The target is a glutaredoxin from *Candidatus* Woesearchaeota, a member of a family of small redox proteins that act through cysteine thiols. The binder is a nanobody. The chemical problem is a mixed surface: greasy side chains on helices, an acid among them, and a loop of mostly small residues that offers little to grip except its backbone.

Target sequence: MTLITLYTTKGCTKCPAAKKLCREVAEETGSGYEEVDLEEHMIEALQRQIASAPTIVINREVAFRSVVPTKQELMSKIKELSR

Starting binder sequence: QVQLVESGGGLVQAGGSLRLSCAASGYSVSKAMFGWYRQAPGKERELVAGIARSDTITYYADSVKGRFTISRDNAKNTVYLQMNSLKPEDTAVYYCAAVSLEGPGGMYWGQGTQVTVSS

Co-folded model of the target and the binder:
């Protein structure tokens, strides 16, 4: 099962759009979805050096950093990484 | 331009103490998470301590827990690593890094400070 993890911060201006996109794609692909606040998960952020929001991770692979991809880009990446 | 400058490293006997400083310019330390990392010769860089924007949320690697303390002084715009009960295994270049939680984001690194612990 594919899991989409969206890393966010409280002051992230692009994050509302990223949340909407990730939720829509998760529903359409039957993927799991979770949102992770970078600061609330500081250890993971520092160890993995995830340093920006929004960051989209698919099954533990960082797929998009500091960008909100297009729906097509996100769905294509999920298909690639779900195999 | 964000700059981080580490200081306070040096040579110390086992059992001794050092206090590392990470002075920031071009950015407020209150707006970032910070990590202290170390890299010994021939080894990968490892996270040894972290601090969130809240000073009460901290992390320590098992190898340093109880001996090292990370802290922040917003007035001096500086992050510290207090290192007590030092062991030869603590010998490394120590780096501070900031994770910006604002704007485009990013991870900013200092140039490092050498800590050498002799037996």
């Amino acid at each position: 099962m594919t899991l989409i993890t969206l890393y966010t911060t409280k002051g992230c201006t692009k994050c509302p759009a990223a949340k909407k996109l990730c939720r829509e794609v998760a529903e359409e692909t039957g993927s799991g979805y979770e949102e992770v606040d970078l600061e609330e998960h500081m250890i993971e952020a520092l160890q993995r050096q995830i340093a920006s929001a929004p960051t989209i991770v698919i099954n533990r692979e960082v797929a998009f950093r500091s960008v909100v991809p297009t729906k097509q880009e996100l769905m294509s990446k999920i298909k690639e990484l779900s195999r | 331009q964000v700059q981080l400058v580490e200081s306070g490293g040096g040579l110390v006997q086992a059992g001794g103490s050092l206090r590392l400083s990470c002075a920031a310019s071009g950015y407020s330390v209150s707006k970032a998470m910070f990590g202290w990392y170390r890299q010994a010769p021939g080894k990968e860089r490892e996270l040894v301590a972290g601090i969130a924007r809240s000073d009460t949320i901290t992390y320590y690697a098992d190898s340093v827990k109880g001996r090292f303390t990370i802290s922040r002084d917003n007035a001096k715009n500086t992050v510290y690593l207090q290192m007590n009960s030092l062991k030869p295994e603590d010998t490394a270049v120590y780096y501070c890094a900031a994770v910006s939680l604002e704007g485009p984001g990013g991870m900013y690194w200092g140039q490092g400070t050498q800590v050498t612990v002799s037996s």

All structures and binding outcomes below were calculated, not measured, and whether any of these designs really binds is unknown.

On the target, the helices present L38, E39, M42, I43, A45, L46 and Q47; the loops present T9, Q49 to A53, and S66. In the starting model, the binder's M33, A52, R53 and L101 met the acidic end around E39, with R53 forming a salt bridge to it. The binder's Y59 sat against the target's I43, and framework L47 covered L46 and Q47. V99, G106 and M107 in CDR3 met the target's A51. Each mutant is compared with the parent, the best design so far.

### R53H and P104L

Carrying R53H and P104L, the complex with the target was predicted to be less stable than the parent, which was kept. In CDR2, R53 had held the target's E39 through a salt bridge, packing and a backbone hydrogen bond; H53 kept no lasting contact. In CDR3, P104 had only grazed the target's S52, while L104 also brushed K14, A51, A53 and S66. These light touches presumably did not make up for the losses, though the pair leaves the cause open.

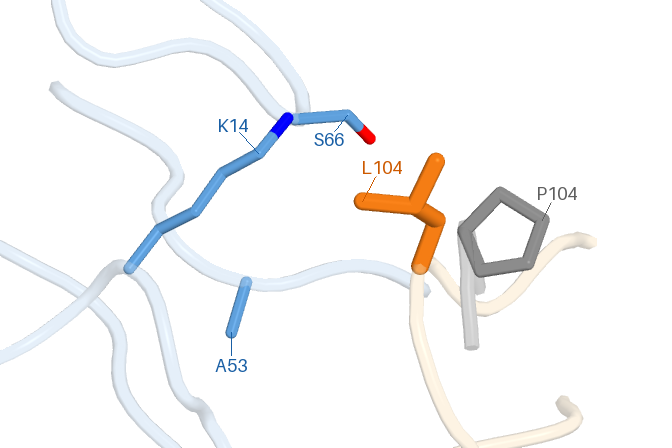
Close-up of P104L with the target's K14, A53 and S66; the old side chain is gray, the new one orange and the target's residues blue. Only one of the repeated predictions is pictured each time, with dashes for its possible hydrogen bonds; some don't hold up in repeat predictions, and the text doesn't count them.

### G35I and G50H

The binder bearing G35I and G50H was predicted to underperform the parent, which stayed in place. G35, in CDR1, lightly touched the target's L46; G50, in CDR2, lightly touched M42 and L46. Neither replacement could be placed with confidence. Glycine has no side chain, so added bulk at 35 may have been hard to fit, but the two mutations were not separated.

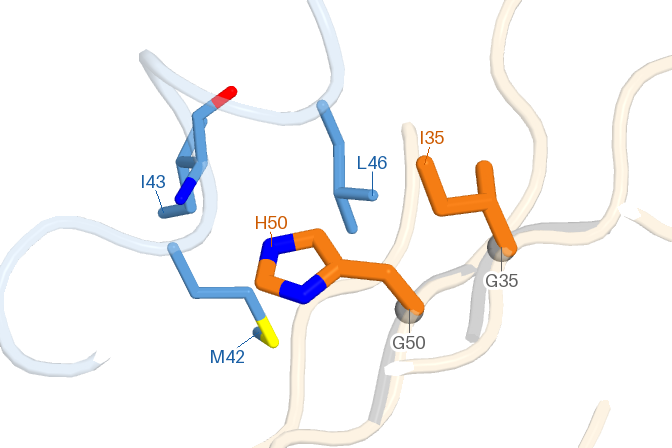
Close-up of G50H and G35I, laid onto the parent's pose, with the target's M42, I43 and L46.

### Y59V and L101I

For Y59V and L101I, the predicted change in binding was a decrease, and the parent was retained. In CDR2, Y59 had packed against the target's I43, and V59 reached M42 as well. In CDR3, I101 kept L101's contacts with L38 and E39 and added T9. Elsewhere, the binder's R53 gained a hydrogen bond to T9. The contacts therefore do not explain the decrease; losing tyrosine's aromatic ring at 59 is one possible cause.

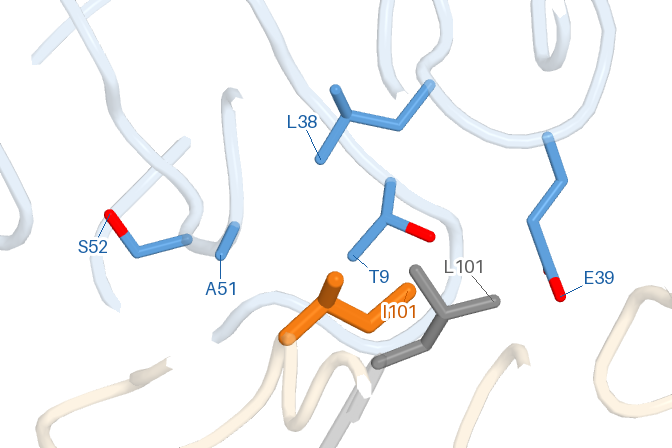
Close-up of L101I with the target's T9, L38, E39, A51 and S52.

### G35A and L101P

When G35A and L101P were modeled, the complex with the target was predicted to be strongly destabilized, so the parent was unchanged. G35 had made only slight contact with the target's L46, whereas L101 had packed against L38 and E39. Neither new residue had a reliable position. Proline's rigid ring may have suited the CDR3 loop poorly, but the methyl group added at 35 could also have contributed.

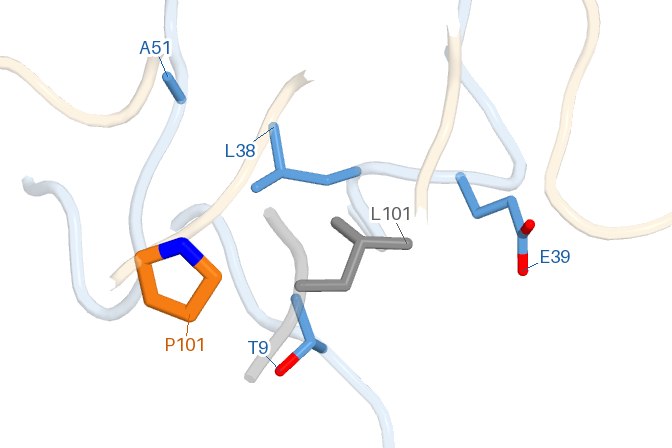
Close-up of L101P, laid onto the parent's pose, with the target's T9, L38, E39 and A51.

### M33L and P104L

Carrying M33L and P104L, the complex with the target was predicted to be less stable than the parent, which remained the reference. M33, in CDR1, had covered the target's E39 and M42; L33 kept only M42. L104 touched S52 as lightly as P104 had. Leucine is shorter than methionine, which may be why E39 was lost, but the contacts do not show whether that loss caused the weaker prediction.

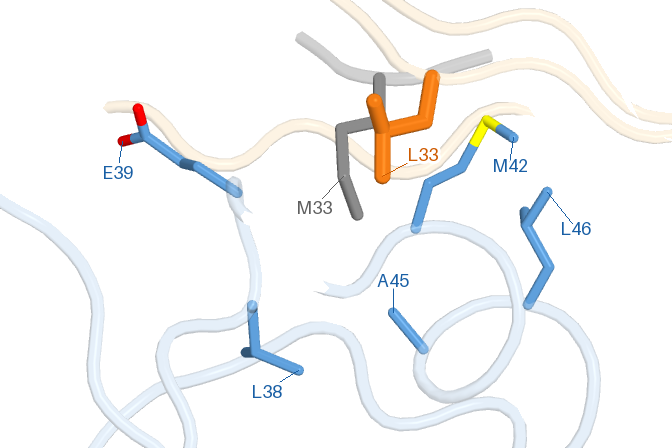
Close-up of M33L with the target's L38, E39, M42, A45 and L46.

### F34M and G50Y

The binder bearing F34M and G50Y was predicted to perform about like the parent and was not carried forward. In CDR1, F34's slight contact with the target's L46 disappeared with M34. In CDR2, Y50 packed against M42, I43 and L46, where G50 had only skimmed the surface. The binder's Y37 also gained packing on Q49, and V99 on L46, while M33 lost E39. Tyrosine's large ring probably accounts for the wider contact at 50, yet no net gain was predicted.

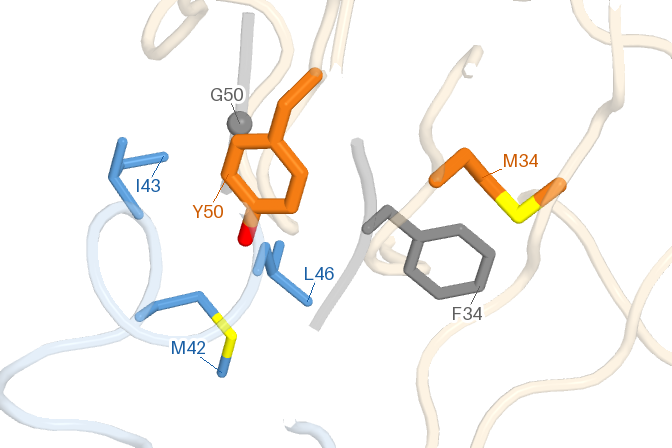
Close-up of G50Y and F34M with the target's M42, I43 and L46.

### Y59L and S100A

For Y59L and S100A, the predicted change in binding was a decrease, and the parent was kept. Y59 had packed against the target's I43 from CDR2, and S100 had lightly met A51 from CDR3. Neither L59 nor A100 could be positioned with confidence. Leucine is greasy but lacks tyrosine's aromatic ring, a possible reason for the decrease, though S100A may have played a part.

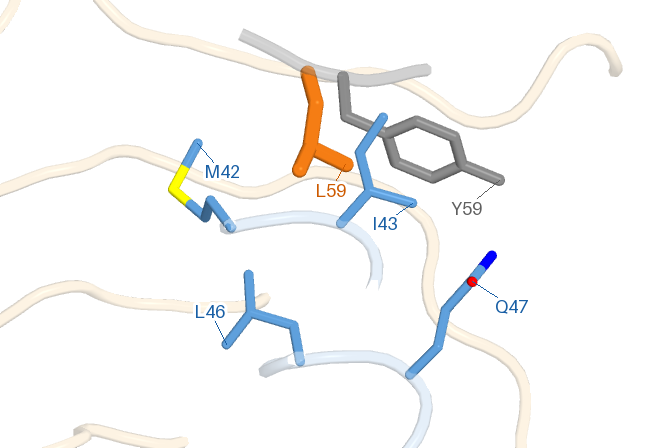
Close-up of Y59L with the target's M42, I43, L46 and Q47.

### L101A and G106R

When L101A and G106R were modeled, the complex with the target was predicted to be essentially unaffected, and the parent stood. In CDR3, A101 gave up L101's packing on the target's L38 and E39 for faint contact with T9, K10, G11 and C12. R106 lost G106's backbone-to-backbone hydrogen bond with A51, touching A51 and R65 only lightly. Meanwhile, the binder's M33 gained packing on L38, Y37 on L46, and R53 a hydrogen bond to T9. These gains may have offset the losses.

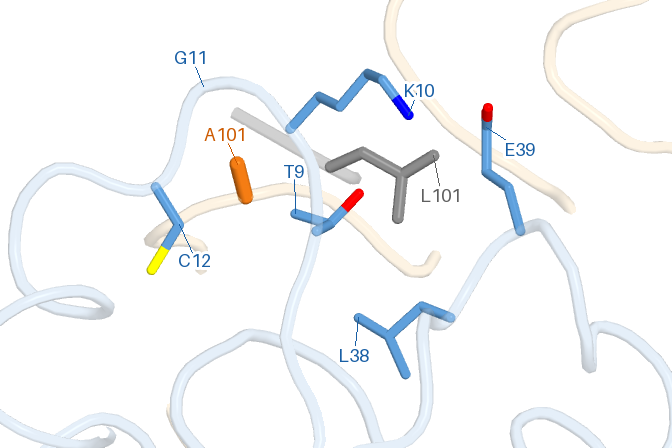
Close-up of L101A with the target's T9, K10, G11, C12, L38 and E39.

### R53H and G106W

Carrying R53H and G106W, the complex with the target was predicted to be about as stable as the parent, which was retained. H53 lost the salt bridge to the target's E39 and only brushed M42. W106 preserved the backbone-to-backbone hydrogen bond with A51. The binder's Y37 gained packing on Q49 and V99 on L46, while M33 lost E39. The added packing may have compensated for the missing charge pair.

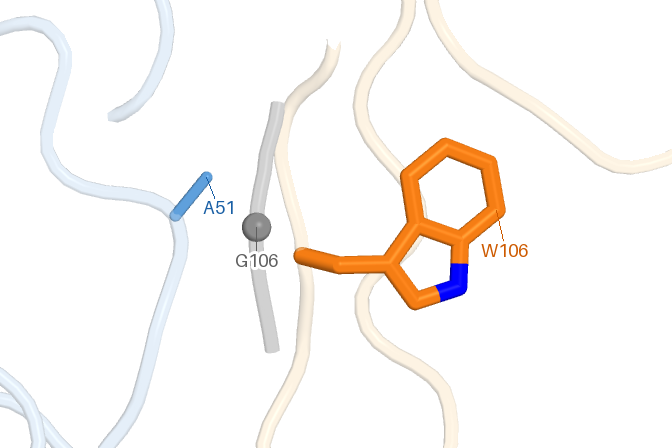
Close-up of G106W with the target's A51.

### G50N and G105I

The binder bearing G50N and G105I was predicted to underperform the parent by a large margin, and the parent remained. G50 had lightly touched the target's M42 and L46 from CDR2; G105 had done the same to A51 and S52 from CDR3. Neither replacement had a dependable position. Asparagine's polar side chain may have suited greasy M42 and L46 poorly, but the contribution of G105I cannot be separated.

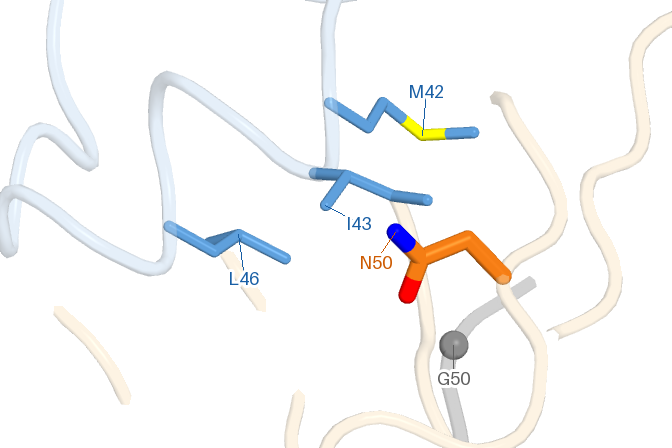
Close-up of G50N with the target's M42, I43 and L46.

### G50N and I51A

For G50N and I51A, the predicted change in binding was a decrease, so the parent was unchanged. Both positions lie in CDR2, where G50 had grazed the target's M42 and L46 and I51 had touched M42. Neither N50 nor A51 was placed reliably. Alanine offers less greasy surface than isoleucine, which may have weakened this area, but polar N50 is an equally reasonable suspect.

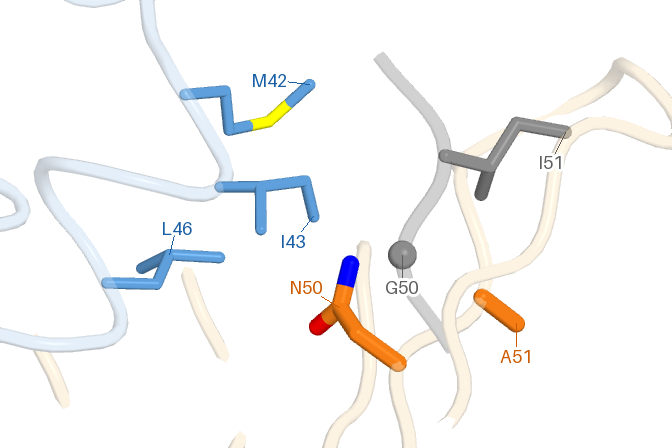
Close-up of G50N and I51A with the target's M42, I43 and L46.

### L101E and G106A

When L101E and G106A were modeled, the complex with the target was predicted to be destabilized, and the parent was kept. L101 had packed against the target's L38 and E39, and G106 had shared a backbone-to-backbone hydrogen bond with A51. The model supported no firm contact for either replacement. A negative charge at 101 was probably unwelcome near the target's own acid, E39, although G106A may also have mattered.

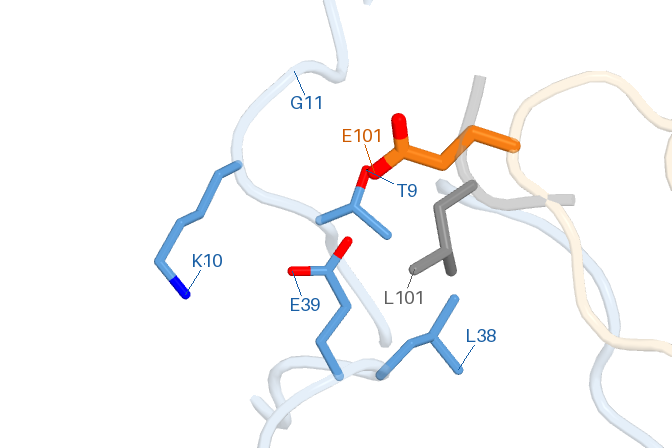
Close-up of L101E with the target's T9, K10, G11, L38 and E39.

### V99I and L101Y

Carrying V99I and L101Y, the complex with the target was predicted to be more stable than the parent, and this mutant became the new parent. Both mutations lie in CDR3. I99 kept V99's packing on the target's A51 and added L46. Y101 kept L38 and E39, added T9 and A51, and formed a side-chain hydrogen bond to the backbone of I50. The binder's M33 lost E39, and M107 lost A51. Larger side chains at both positions probably helped, but their shares are unknown.

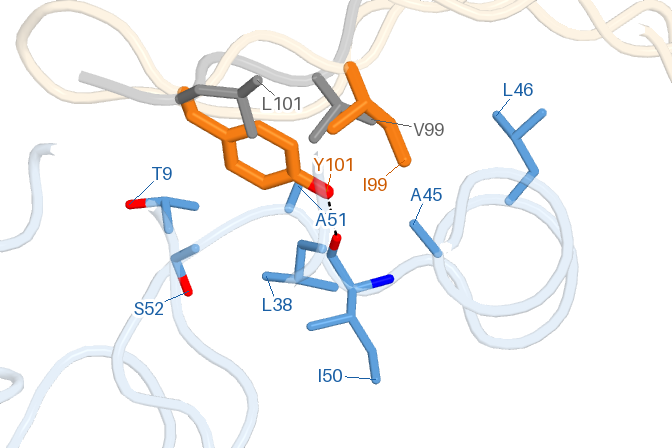
Close-up of L101Y and V99I with the target's T9, L38, A45, L46, I50, A51 and S52.

### F34Y and I99T

The binder bearing F34Y and I99T was predicted to underperform the new parent, which was retained. Y34 touched the target's L46 as slightly as F34 had. T99 kept A51 but lost L46, perhaps because threonine is smaller than isoleucine. The binder's Y59 also lost a hydrogen bond to Q47, and Y101 its bond to the I50 backbone. M33 regained packing on L38 and E39, and R53 gained a hydrogen bond to T9, evidently without restoring the balance.

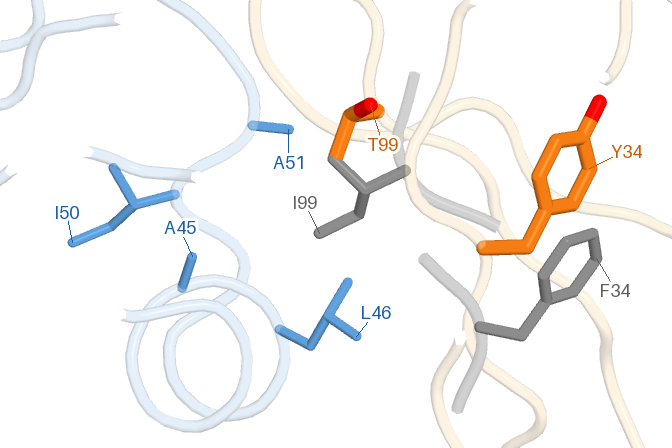
Close-up of I99T and F34Y with the target's A45, L46, I50 and A51.

### Y59L and I99V

For Y59L and I99V, the predicted change in binding was a large decrease, and the parent stood. In this parent, Y59 packed against the target's M42 and I43 and hydrogen-bonded to Q47. L59 kept the packing but lost the bond, as leucine has no polar group to make one. V99 kept A51 but lost L46. Both losses may have contributed.

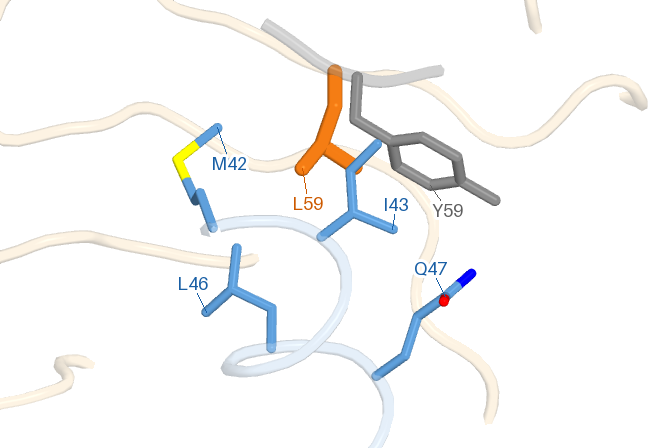
Close-up of Y59L with the target's M42, I43, L46 and Q47.

### R53K and G105E

When R53K and G105E were modeled, the complex with the target was predicted to be stabilized, and this mutant became the parent. Neither R53 nor G105 had a lasting target contact in the previous parent. K53 now lightly touched the target's E39, while E105 packed against S52 and used its side chain to hydrogen-bond to the backbone of A53. The new polar contact at 105 is the likelier source of the gain, though R53K was not tested alone.

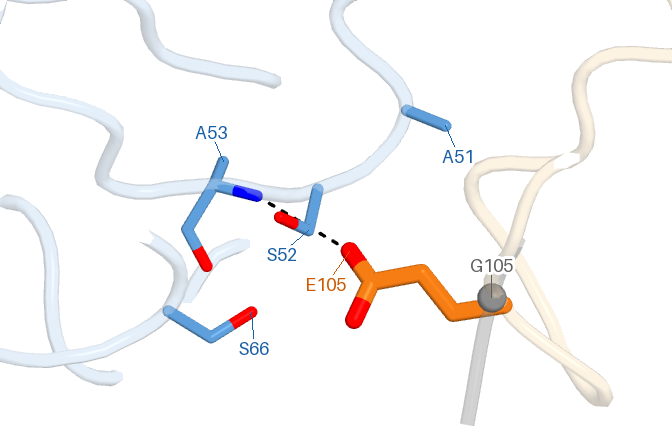
Close-up of G105E with the target's A51, S52, A53 and S66.

### E105Q and G106A

Carrying E105Q and G106A, the complex with the target was predicted to be about as stable as the parent, which was kept. Q105 reproduced E105's packing on the target's S52 and its hydrogen bond to the A53 backbone. A106 touched A51 as lightly as G106 had. Glutamine is close to glutamate in size and also polar, so the negative charge itself may matter little here.

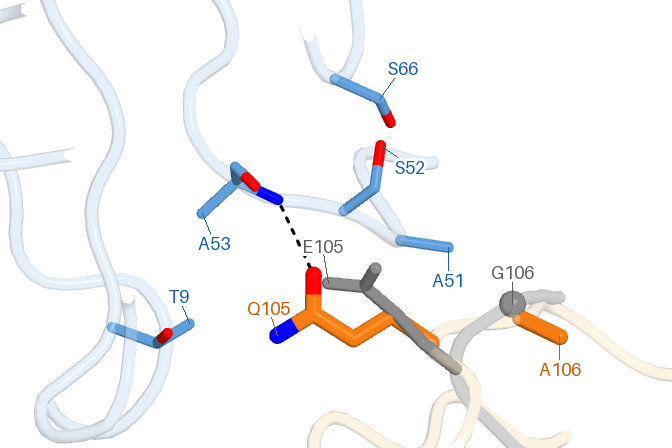
Close-up of E105Q and G106A with the target's T9, A51, S52, A53 and S66.

### G35K and I51A

The binder bearing G35K and I51A was predicted to underperform the parent by a large margin and was not carried forward. G35 had lightly touched the target's L46, and I51 had touched M42. Neither replacement had a trustworthy placement. A long, charged lysine probably fitted poorly near greasy L46, but the smaller side chain at 51 may have added to the loss.

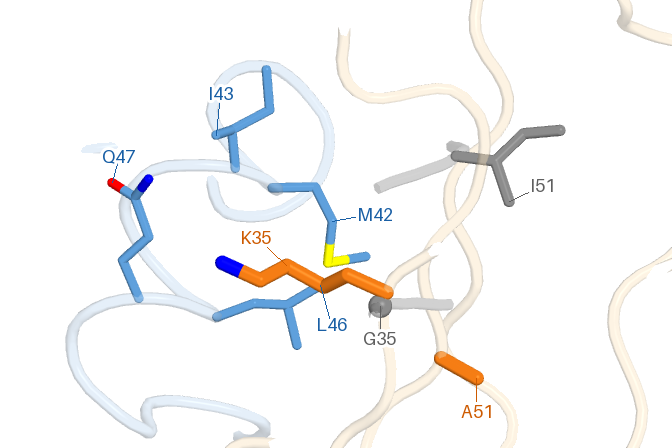
Close-up of G35K and I51A with the target's M42, I43, L46 and Q47.

### What this target wants from a binder

The best design overall was the last parent, which carried V99I, L101Y, R53K and G105E. It was predicted to bind far better than the start, with moderate confidence in its interface.

Final binder sequence: QVQLVESGGGLVQAGGSLRLSCAASGYSVSKAMFGWYRQAPGKERELVAGIAKSDTITYYADSVKGRFTISRDNAKNTVYLQMNSLKPEDTAVYYCAAISYEGPEGMYWGQGTQVTVSS

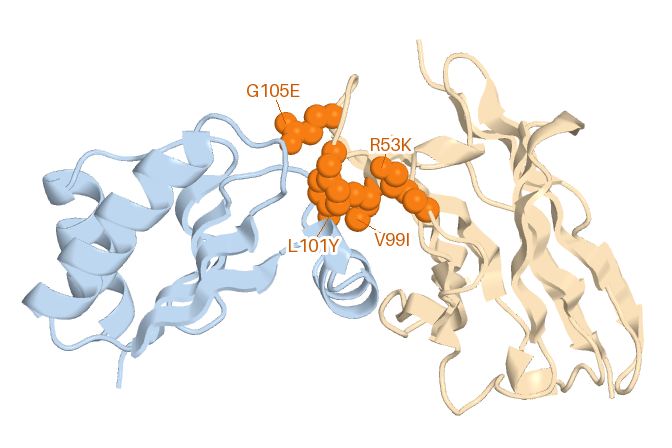
The whole final complex, with the target pale blue, the binder pale orange and the side chains that differ from the start shown as orange spheres.

The predictions favor a broad greasy contact backed by a few polar bonds. At 101, they favor tyrosine, which spans the target's T9, L38, E39 and A51 and bonds to the I50 backbone. Mutants with isoleucine, proline or glutamate there fell behind, while alanine held level alongside G106R. At 99, isoleucine covers L46 and A51; both mutants that shortened it lost L46 and ranked lower.

At 59, the case is for keeping tyrosine, since every mutant with valine or leucine there did worse, always with a second mutation present. At 105, a polar side chain that can reach S52 and the A53 backbone is favored, and glutamate and glutamine looked interchangeable. The mutant with isoleucine there fared much worse, but it also carried G50N.

Position 35 is best left as glycine, as all three mutants with larger residues declined. Position 50 tolerated tyrosine, but mutants with histidine or asparagine did worse. I51A and P104L each appeared only in mutants that lost ground, so both are better avoided. Position 106 looks permissive: arginine, tryptophan and alanine each appeared in a mutant that matched its parent. At 53, a positive charge facing E39 is sensible but unproven, because one histidine mutant held level and lysine was tried only with G105E. Because all the mutations were tried in pairs, these preferences are best tested next as single changes.